The target was the Arabidopsis thaliana F-box protein At1g48060, or possibly one domain of it, and the binder was a nanobody (VHH).

Target sequence: MKPQEEEEKNENMARKRSKSSSSLSIPLDIATDIFLRLPAKSVVRFSCVAKHWSSITTAPYFTNSFETRPNLLFFFKEADRFFVVTVPKPNRRPNESVSHTSSQILDSYQTPYPKHSCFTIKTESVHGLICFQRGTKPIVWNPTMRKFKPLRKPDKSWESLTVFLGYDPLERTHKVVAMPCDKASDECRILTLGSADQESWRTVKTNYKHHPSRGNRKNNYGPCRCINGVLYYLAEIDRHRLIGKFAFLGHSNVKNSLPMWVLEGEKKGEWSTYNFLPLSHYDRRLEFHFKLIGITNDGELIYVPNTVFKTFEVIYIDPIRKTFSLVKYEGVADKGFRQRNGLGEDKPLRGIQYSPNHVETLLSL

Starting nanobody: DVQLVESGGGLVQPGGSLRLSCVASGFTFSSYSMGWVRQAPGKGLEWVSDISYSGDTGYADSVKGRFAISRDNAKNTLYLQMNRLKPEDTAVYYCAAEIEITWSGYYEFDYAGQGTQVTVSS

Predicted complex (target, then binder):
């Protein structure tokens, strides 16, 4: 009984192997599995090599199933060049409450900065996309695919606007939200990216008129840092998108705590305050050398250097697990990086923007 | 109350020297990167020089080799030694903490002073 069963299995396996080997290619379902586990830059390279691979990696099933880990993205402009660097989050399994490590960057590239353009405001990274403004024209950026997509102006009569970027997890689509910023308005425009029926702006009325913060001279048309107005207002415009938690990291003079404001659940206007220890609790010498730029999806505080001269170090603090990690990233800001990129060696890097929680996406713009 | 008070500006002939000082109060000076920006008549702000909390220095190309930035953390004072001054150096010079240029080309600071006038003319 056993020898016959083993012989039948061997014959069946031989026939399957013979069919596979005669095709000179990996079966489609296996290739798809392999590609779904690769870094995005590898997937892009394979799709450029063979038409067969390109058809796999551009299919909707693949792009919707492609998952990546959150990273820290940072970028800056120098002259007419646009520099992009991606660095990995530290290993999430430190055995010690304090660690100092070195890490390599994941990727870096440069691209021509669009000529005659001045990007004034960016959104945070939302499901792998970032939105900029060039005057009153929104521009969507996919850093993974290295593509910019200009959008139609939301309204030809608007002389100024603010842009927000959101993601609808039910529709699995990005939405761009624009509103005028020269006057309080109860109107906004919403555009859904990747819609098959042409990407167009629709008008949405809100229940509120908003004014810019009184006495604020800063350009606060950037990411959603105005919590009551932006996060709440964005939720007001699209009521189906109030699911989840929003957080604003406070700037506080209190030495023993650093407040974080979190918009709870689906209820409007309810905020919780969470206090966590300032950077000085972990190391007094670092208190004013680093600035808080955000929080990871896992609840870790991210601190970056106030000034980036010759080294690039990032601090990750988990206030719940009480861990402190300092990571020195090799291959950025140093002499080699500056020489390869034609950057000055005796100046700090300028105009650095940071996007925590950046995921790679293969979404075609 | 944070204050940055610049001094040492004035009128000087081309080729001359000036030393600017900036006295800081109301914050832990030794923990901040400090620097100088300037604004020439009818022009925007221009970064001149920075010194980090750890003493690393940086200079704009237009002033490299002529200007020297330094700090005295015991006196909460930032200095800019300006040598071989040119008419193009005429500007209001501002002391600032944590100078950063935004993507839109604006400068942002944690703190900035009121400025001191430097005039280079014959």
């Amino acid at each position: 009984m056993k020898p016959q069963e083993e012989e039948e299995k061997n014959e069946n396996m031989a026939r399957k192997r013979s069919k596979s080997s005669s095709s000179l290619s990996i079966p489609l379902d296996i290739a798809t599995d392999i590609f779904l586990r690769l870094p995005a830059k590898s997937v892009v390279r394979f799709s450029c090599v063979a038409k067969h691979w390109s058809s796999i990696t551009t299919a909707p099933y693949f792009t919707n199933s492609f998952e990546t880990r959150p990273n820290l993205l940072f970028f800056f402009k120098e002259a007419d060049r646009f520099f992009v660097v991606t660095v990995p989050k530290p290993n999430r399994r430190p055995n010690e409450s304090v660690s100092h490590t070195s890490s390599q960057i994941l990727d870096s590239y440069q691209t021509p900065y669009p000529k005659h353009s001045c990007f004034t405001i960016k959104t945070e990274s939302v499901h792998g996309l970032i939105c900029f403004q060039r005057g009153t024209k929104p521009i969507v950026w996919n850093p993974t695919m290295r593509k910019f997509k200009p959008l139609r102006k939301p309204d030809k009569s608007w002389e100024s606007l603010t842009v927000f970027l959101g993601y609808d997890p039910l529709e699995r689509t990005h939405k761009v939200v624009a509103m005028p910023c020269d006057k309080a308005s109860d109107e906004c425009r919403i555009l859904t990216l990747g819609s098959a029926d042409q990407e167009s702006w629709r008008t949405v009325k809100t229940n509120y008129k908003h004014h810019p913060s009184r006495g604020n001279r800063k350009n606060n048309y950037g990411p959603c840092r105005c919590i009551n107005g932006v996060l709440y207002y964005l939720a007001e415009i699209d009521r189906h998108r109030l699911i989840g938690k929003f957080a604003f990291l406070g700037h506080s003079n209190v030495k023993n705590s650093l407040p974080m404001w979190v918009l709870e659940g689906e209820k409007k206007g309810e905020w919780s305050t969470y206090n966590f220890l300032p950077l000085s609790h972990y190391d007094r010498r670092l208190e004013f050398h680093f600035k808080l730029i955000g929080i990871t999806n896992d609840g870790e505080l991210i601190y970056v250097p106030n000034t980036v001269f010759k080294t690039f170090e990032v601090i990750y603090i988990d206030p719940i697990r009480k861990t402190f990690s300092l990571v020195k990233y090799e291959g950025v800001a140093d002499k080699g990086f500056r020489q390869r990129n034609g950057l000055g060696e005796d100046k700090p890097l300028r105009g650095i923007q940071y996007s925590p929680n950046h995921v790679e996406t293969l979404l075609s713009l | 109350d944070v204050q940055l008070v610049e001094s040492g500006g004035g009128l000087v002939q081309p080729g001359g020297s000036l030393r600017l000082s900036c006295v800081a109060s109301g914050f832990t000076f030794s923990s901040y990167s400090m620097g100088w920006v300037r604004q020439a008549p009818g022009k925007g702000l221009e970064w001149v020089s920075d010194i980090s909390y750890s003493g690393d220095t940086g200079y704009a190309d237009s002033v490299k080799g002529r200007f020297a930035i330094s700090r005295d953390n015991a006196k909460n004072t930032l200095y800019l030694q300006m040598n071989r001054l040119k008419p193009e150096d005429t500007a209001v010079y501002y002391c600032a903490a944590e100078i950063e240029i935004t993507w839109s080309g604006y400068y942002e600071f944690d703190y900035a002073g009121q400025g001191t006038q430097v005039t280079v003319s014959s």

The site on the target comprised a helical stretch from Arg284 to His289, strand residues including Phe75 to Lys77, and loops around Phe119, Phe309 and Arg350. Numbering is sequential along each chain and follows no antibody scheme. Every structure and outcome described here came from a model's prediction, not from an experiment.

The first mutant, S33T/G58W/I101D, altered all three binding loops (CDRs). The starting nanobody could not be placed reliably on the target, so the old residues had no assignable contacts. Computed binding was just as poor as before. The new side chains found no dependable partners either, and the starting design was kept.

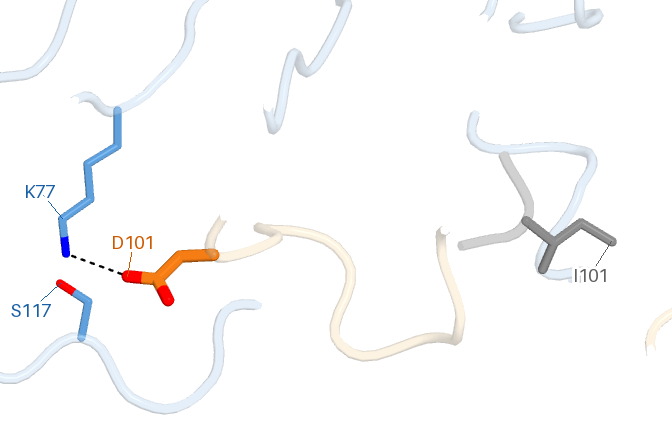
Binder substitution I101D near target Lys77 and Ser117, with the old binder overlaid on the new pose, the old side chain gray, the new one orange and target residues blue. Each close-up shows one of several predicted models, with close polar atoms joined by dashes; the text follows the consensus of the predictions, so the two can differ.

I101F/G105D/Y106E put an aromatic ring and two acids into CDR3, again at positions without known partners. This combination tended to leave predicted binding at the same poor level. Its placement remained uncertain, and it was set aside.

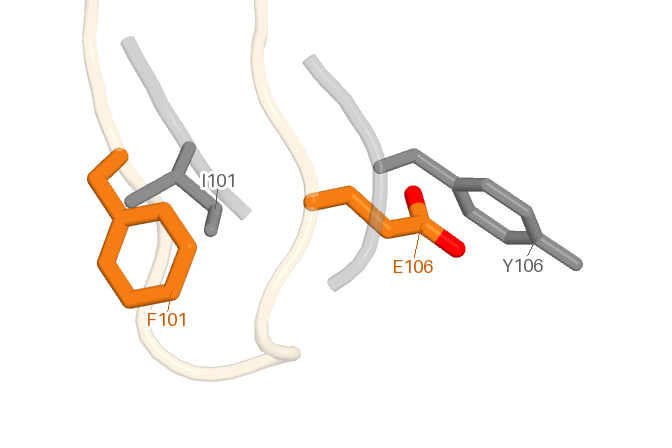
Binder substitutions I101F/Y106E, with the old binder overlaid on the new pose and no target residue near enough to draw.

Y32W/I99F/W103V enlarged two side chains and shrank the CDR3 tryptophan, none of which had an established contact. With these substitutions, recognition of the target was expected to stay equally poor. No credible binding mode emerged, so the starting design stood.

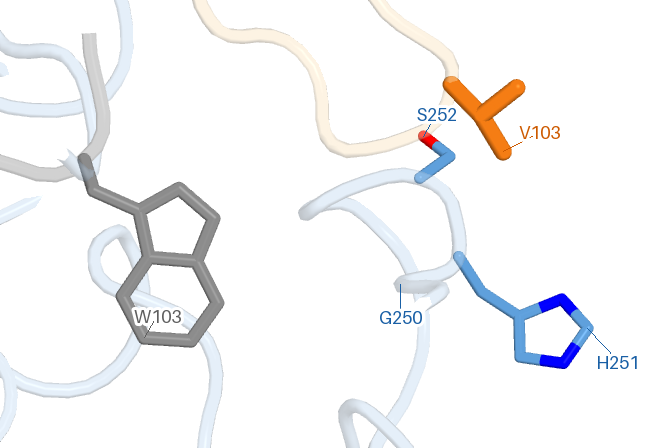
Binder substitution W103V near target Gly250, His251 and Ser252, with the old binder overlaid on the new pose.

G58A/G105D/Y106E paired the two CDR3 acids with an added methyl group at the end of CDR2, where the old contacts were likewise unknown. The predicted binding call was a gain, and this became the best design so far. Its placement was still unreliable, so contacts could not explain the improvement. The acids had not helped alongside I101F, which suggested that Ala58 or the retained Ile101 mattered in the binder.

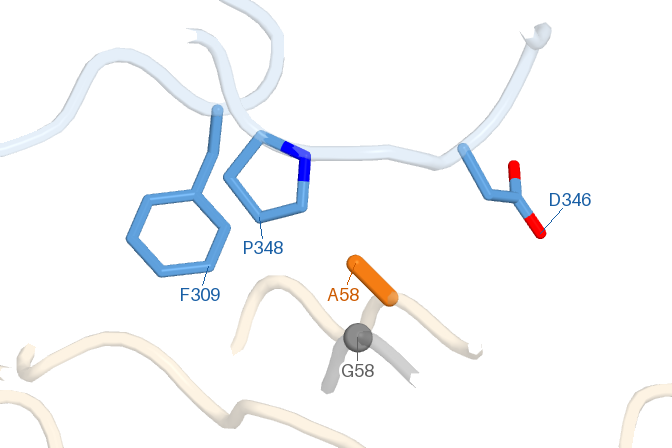
Binder substitution G58A near target Phe309, Asp346 and Pro348.

A58G/I101Y/D105G restored both glycines and put a tyrosine in CDR3, replacing residues whose partners remained undefined. Weaker binding was computed, and the mutant was dropped. Without a trustworthy structure, the loss could not be traced to any one substitution.

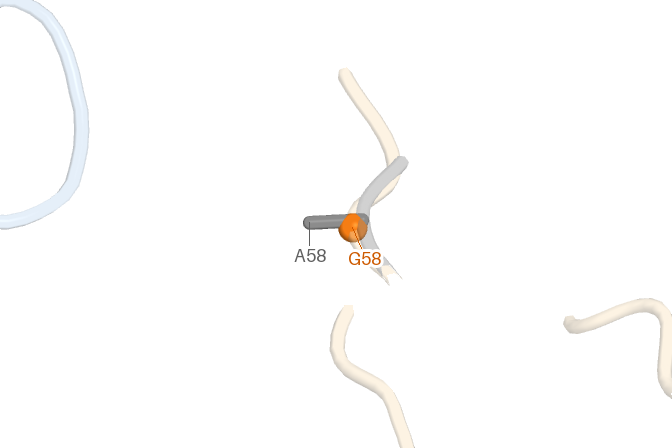
Binder substitution A58G, with the old binder overlaid on the new pose and no target residue near enough to draw.

Next came I51V/E100N/F109E, which trimmed an isoleucine, neutralized an acid and exchanged a phenylalanine for a charge, all at positions with unresolved contacts. It tended to worsen modelled binding and was not kept. No reliable interface appeared. Losing the binder's Phe109 may have removed hydrophobic support at the base of CDR3, although that was conjecture.

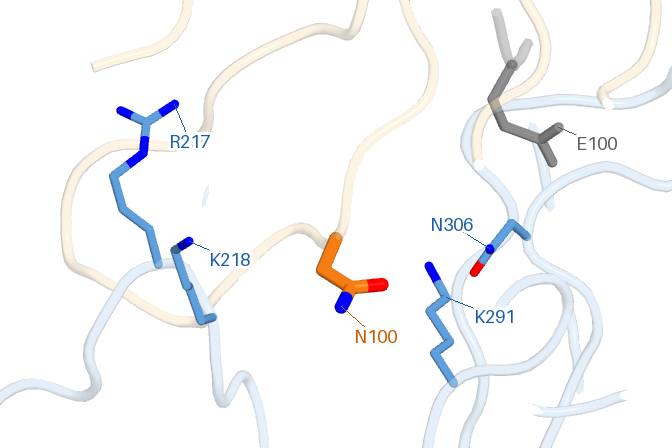
Binder substitution E100N near target Arg217, Lys218, Lys291 and Asn306, with the old binder overlaid on the new pose.

T28I/A58G made CDR1 more hydrophobic and removed the methyl at position 58; neither old residue had a known partner. Recognition was predicted to continue about unaltered, and the best design so far stayed in place. The binding mode was still unresolved, but the binder's Ala58 appeared dispensable, unless Ile28 had compensated for its loss.

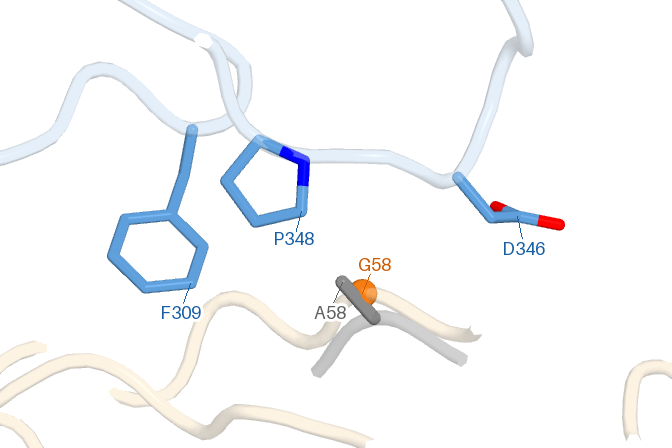
Binder substitution A58G near target Phe309, Asp346 and Pro348.

A58G/E98Q/E100Q/S104E restored the CDR2 glycine, turned two CDR3 acids into amides and added an acid farther along that loop. The old residues had no dependable contacts. The computed call was a gain, and the mutant became the best design so far.

An interface could now be read. The binder's Gln98 hydrogen-bonded to the backbone of target Phe288, while its Gln100 lay against target Asn306 and hydrogen-bonded to Thr307. Binder Glu104 rested on target Thr120, and binder Gly58 grazed target Phe309, Asp346 and Pro348. Unlike a charged glutamate, glutamine can donate a hydrogen bond to a backbone carbonyl, which may have suited position 98. The gain nevertheless belonged to the four substitutions together.

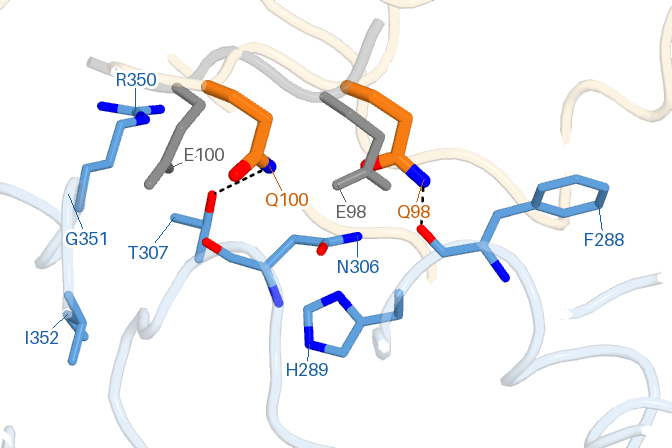
Binder substitutions E98Q/E100Q among target Phe288, His289, Asn306, Thr307 and Arg350.

In T57L/I99Q/W103Q, the outgoing Thr57 had only brushed target Phe309, Lys310 and Asp346, and the backbone of binder Ile99 had hydrogen-bonded to target Arg350. Binder Trp103 had nestled among target Phe75, Phe76, Lys77, Phe82, Tyr113 and Gln353. Its backbone had hydrogen-bonded to target Lys77, and its side chain to the backbone of target Phe119.

Computed binding was far weaker, and the mutant was discarded. The nanobody could no longer be placed with confidence. Loss of the tryptophan was the likeliest cause, since glutamine can donate a hydrogen bond but cannot fill an aromatic pocket as an indole does. The other two substitutions may also have contributed.

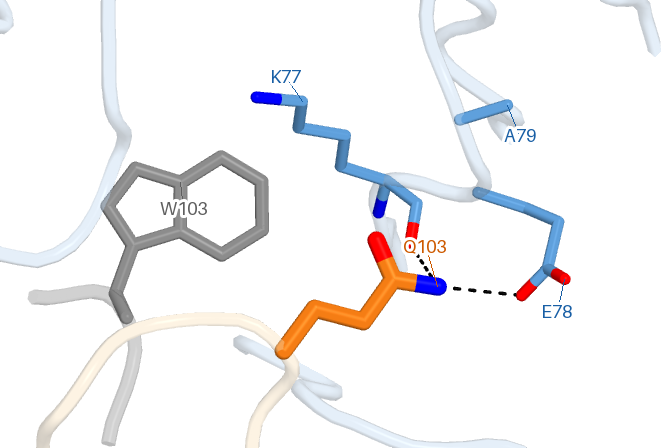
Binder substitution W103Q near target Lys77, Glu78 and Ala79, with the old binder overlaid on the new pose.

S30D/D105G/Y107W replaced Ser30 and Tyr107, which had no persistent target contact, and Asp105, which had formed a salt bridge with target Lys77. This set improved predicted binding greatly and became the best design so far.

Binder Trp107 now lay against target Arg350, binder Asp30 lightly touched target Arg285, and binder Gly105 had no stable partner. Elsewhere, binder Asp56 gained contact with target Lys310, while binder Glu104 left target Thr120. A broad indole suits an arginine's flat, charged group, and glycine may have let the loop settle. No substitution was isolated, but together they more than offset the lost salt bridge.

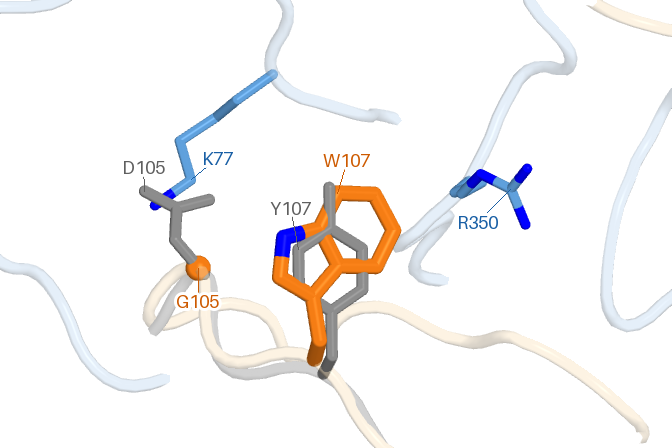
Binder substitutions D105G/Y107W near target Lys77 and Arg350.

S54Y/Q100E changed a serine with no lasting contact and the glutamine that met target Asn306 and Thr307. Recognition was expected to remain about the same, and the mutant was not adopted. Binder Tyr54 only skimmed target His289 and Phe309. Binder Glu100 preserved the glutamine's contacts and added a hydrogen bond to the backbone of target Thr307, a residue also newly bonded by the binder's Ile99 backbone. These extra bonds brought no evident benefit, perhaps because stripping water from a carboxylate is costly.

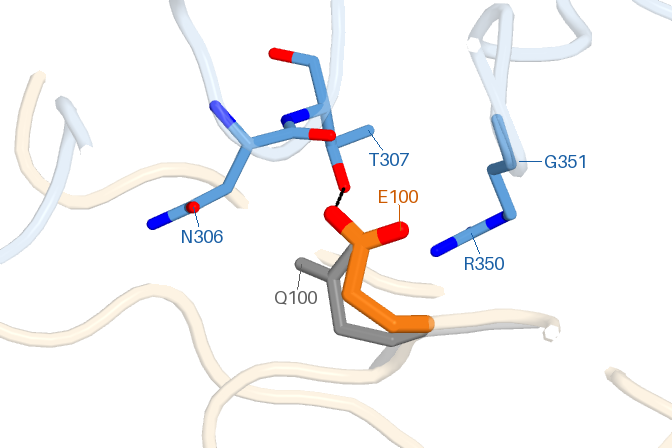
Binder substitution Q100E near target Asn306, Thr307, Arg350 and Gly351.

S31T added a methyl to a CDR1 serine that sat against target Arg285 and Phe288. The predicted call was essentially no change, and serine was retained. The threonine kept contact only with Arg285. The binder also lost its Asp56 contact with target Lys310 and its Gln100 hydrogen bond to target Thr307, suggesting that neither was decisive.

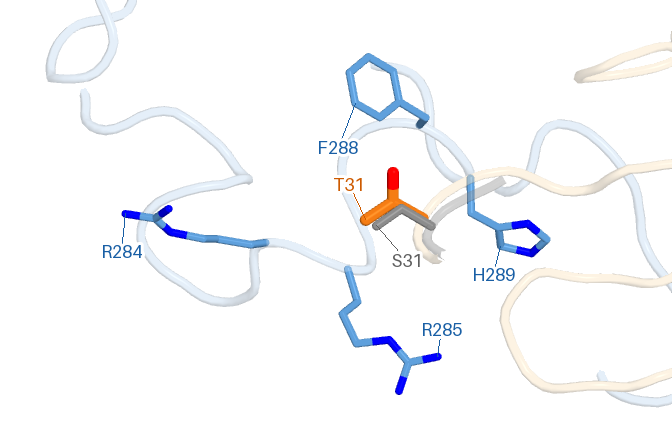
Binder substitution S31T near target Arg284, Arg285, Phe288 and His289.

D50E/Q100E lengthened an acid that touched target Phe309 and formed a salt bridge with target Arg350, and it again charged the glutamine beside target Asn306 and Thr307. Slightly weaker binding was computed, so neither substitution was kept. Binder Glu50 preserved the aspartate's contacts, but binder Glu100 lacked the bond to target Thr307, and binder Asp56 lost its packing against target Lys310. Since Q100E had been tolerated alongside S54Y, the longer acid at position 50 may have nudged the interface out of position.

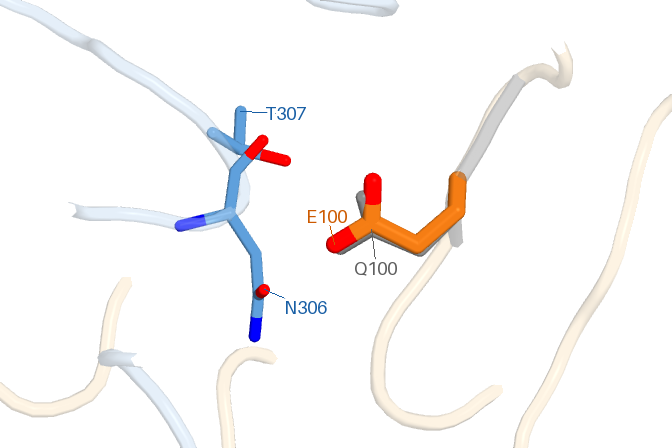
Binder substitution Q100E near target Asn306 and Thr307.

T28I/S54R replaced a threonine in glancing contact with target Arg284 and a serine without a steady partner. The pair tended to leave modelled binding alone and was not carried forward. Binder Ile28 made no lasting contact, while binder Arg54 formed a salt bridge with target Glu313. That pairing probably lay at the rim, where water screens charges and restraining a flexible arginine returns little.

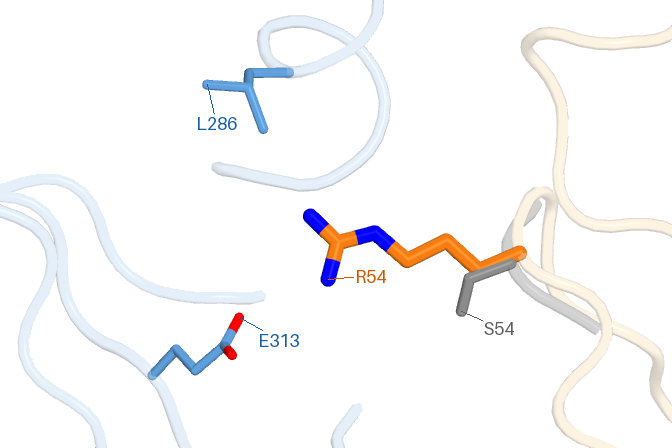
Binder substitution S54R near target Leu286 and Glu313.

The best design overall was the one produced by S30D/D105G/Y107W, and it differed from the start by S30D/E98Q/E100Q/S104E/Y106E/Y107W. It was predicted to bind far better than the starting nanobody, although confidence in its interface was only moderate.

Final nanobody: DVQLVESGGGLVQPGGSLRLSCVASGFTFDSYSMGWVRQAPGKGLEWVSDISYSGDTGYADSVKGRFAISRDNAKNTLYLQMNRLKPEDTAVYYCAAQIQITWEGEWEFDYAGQGTQVTVSS

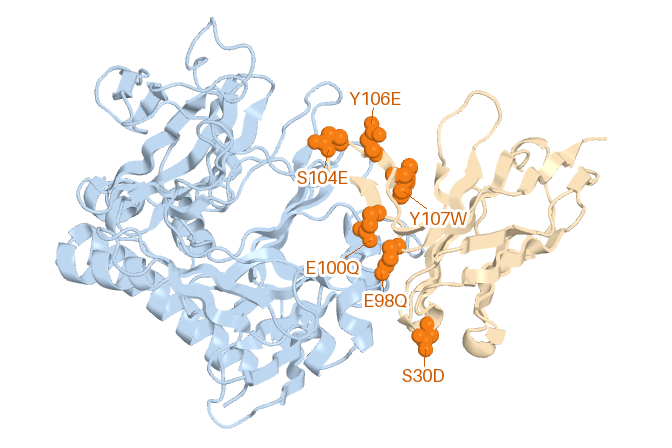
The whole final complex, with the target pale blue, the binder pale orange and side chains that differ from the start shown as orange spheres.

The predictions favored a binder with tryptophan at position 103, filling the target pocket lined by Phe75, Phe76, Phe82 and Ile121. They also favored surrounding target Arg350 with a short acid at binder position 50, the Ile99 backbone, and the large nonpolar side chains of Trp47, Ile101 and Trp107. An amide at binder position 98 suited the backbone of target Phe288, while position 100 accepted glutamine or, with no advantage, glutamate. The binder's small Ser31 and aromatic Tyr32 and Tyr53 covered the target helix. Its Ser52 and Asp56 met target Phe309, with the acid also pairing with target Lys310, and its Lys64 and Tyr59 backbone held target Asp346. Many of these positions were never varied, so their roles rested on modelled contacts alone.

The predictions argued most strongly against the set that replaced binder Trp103 and Ile99 with glutamine, and mildly against lengthening Asp50 together with Q100E. The sets containing I101Y or F109E also fared worse, for unresolved reasons. Larger side chains at binder positions 28, 31 and 54 offered no computed gain, even when one added a salt bridge.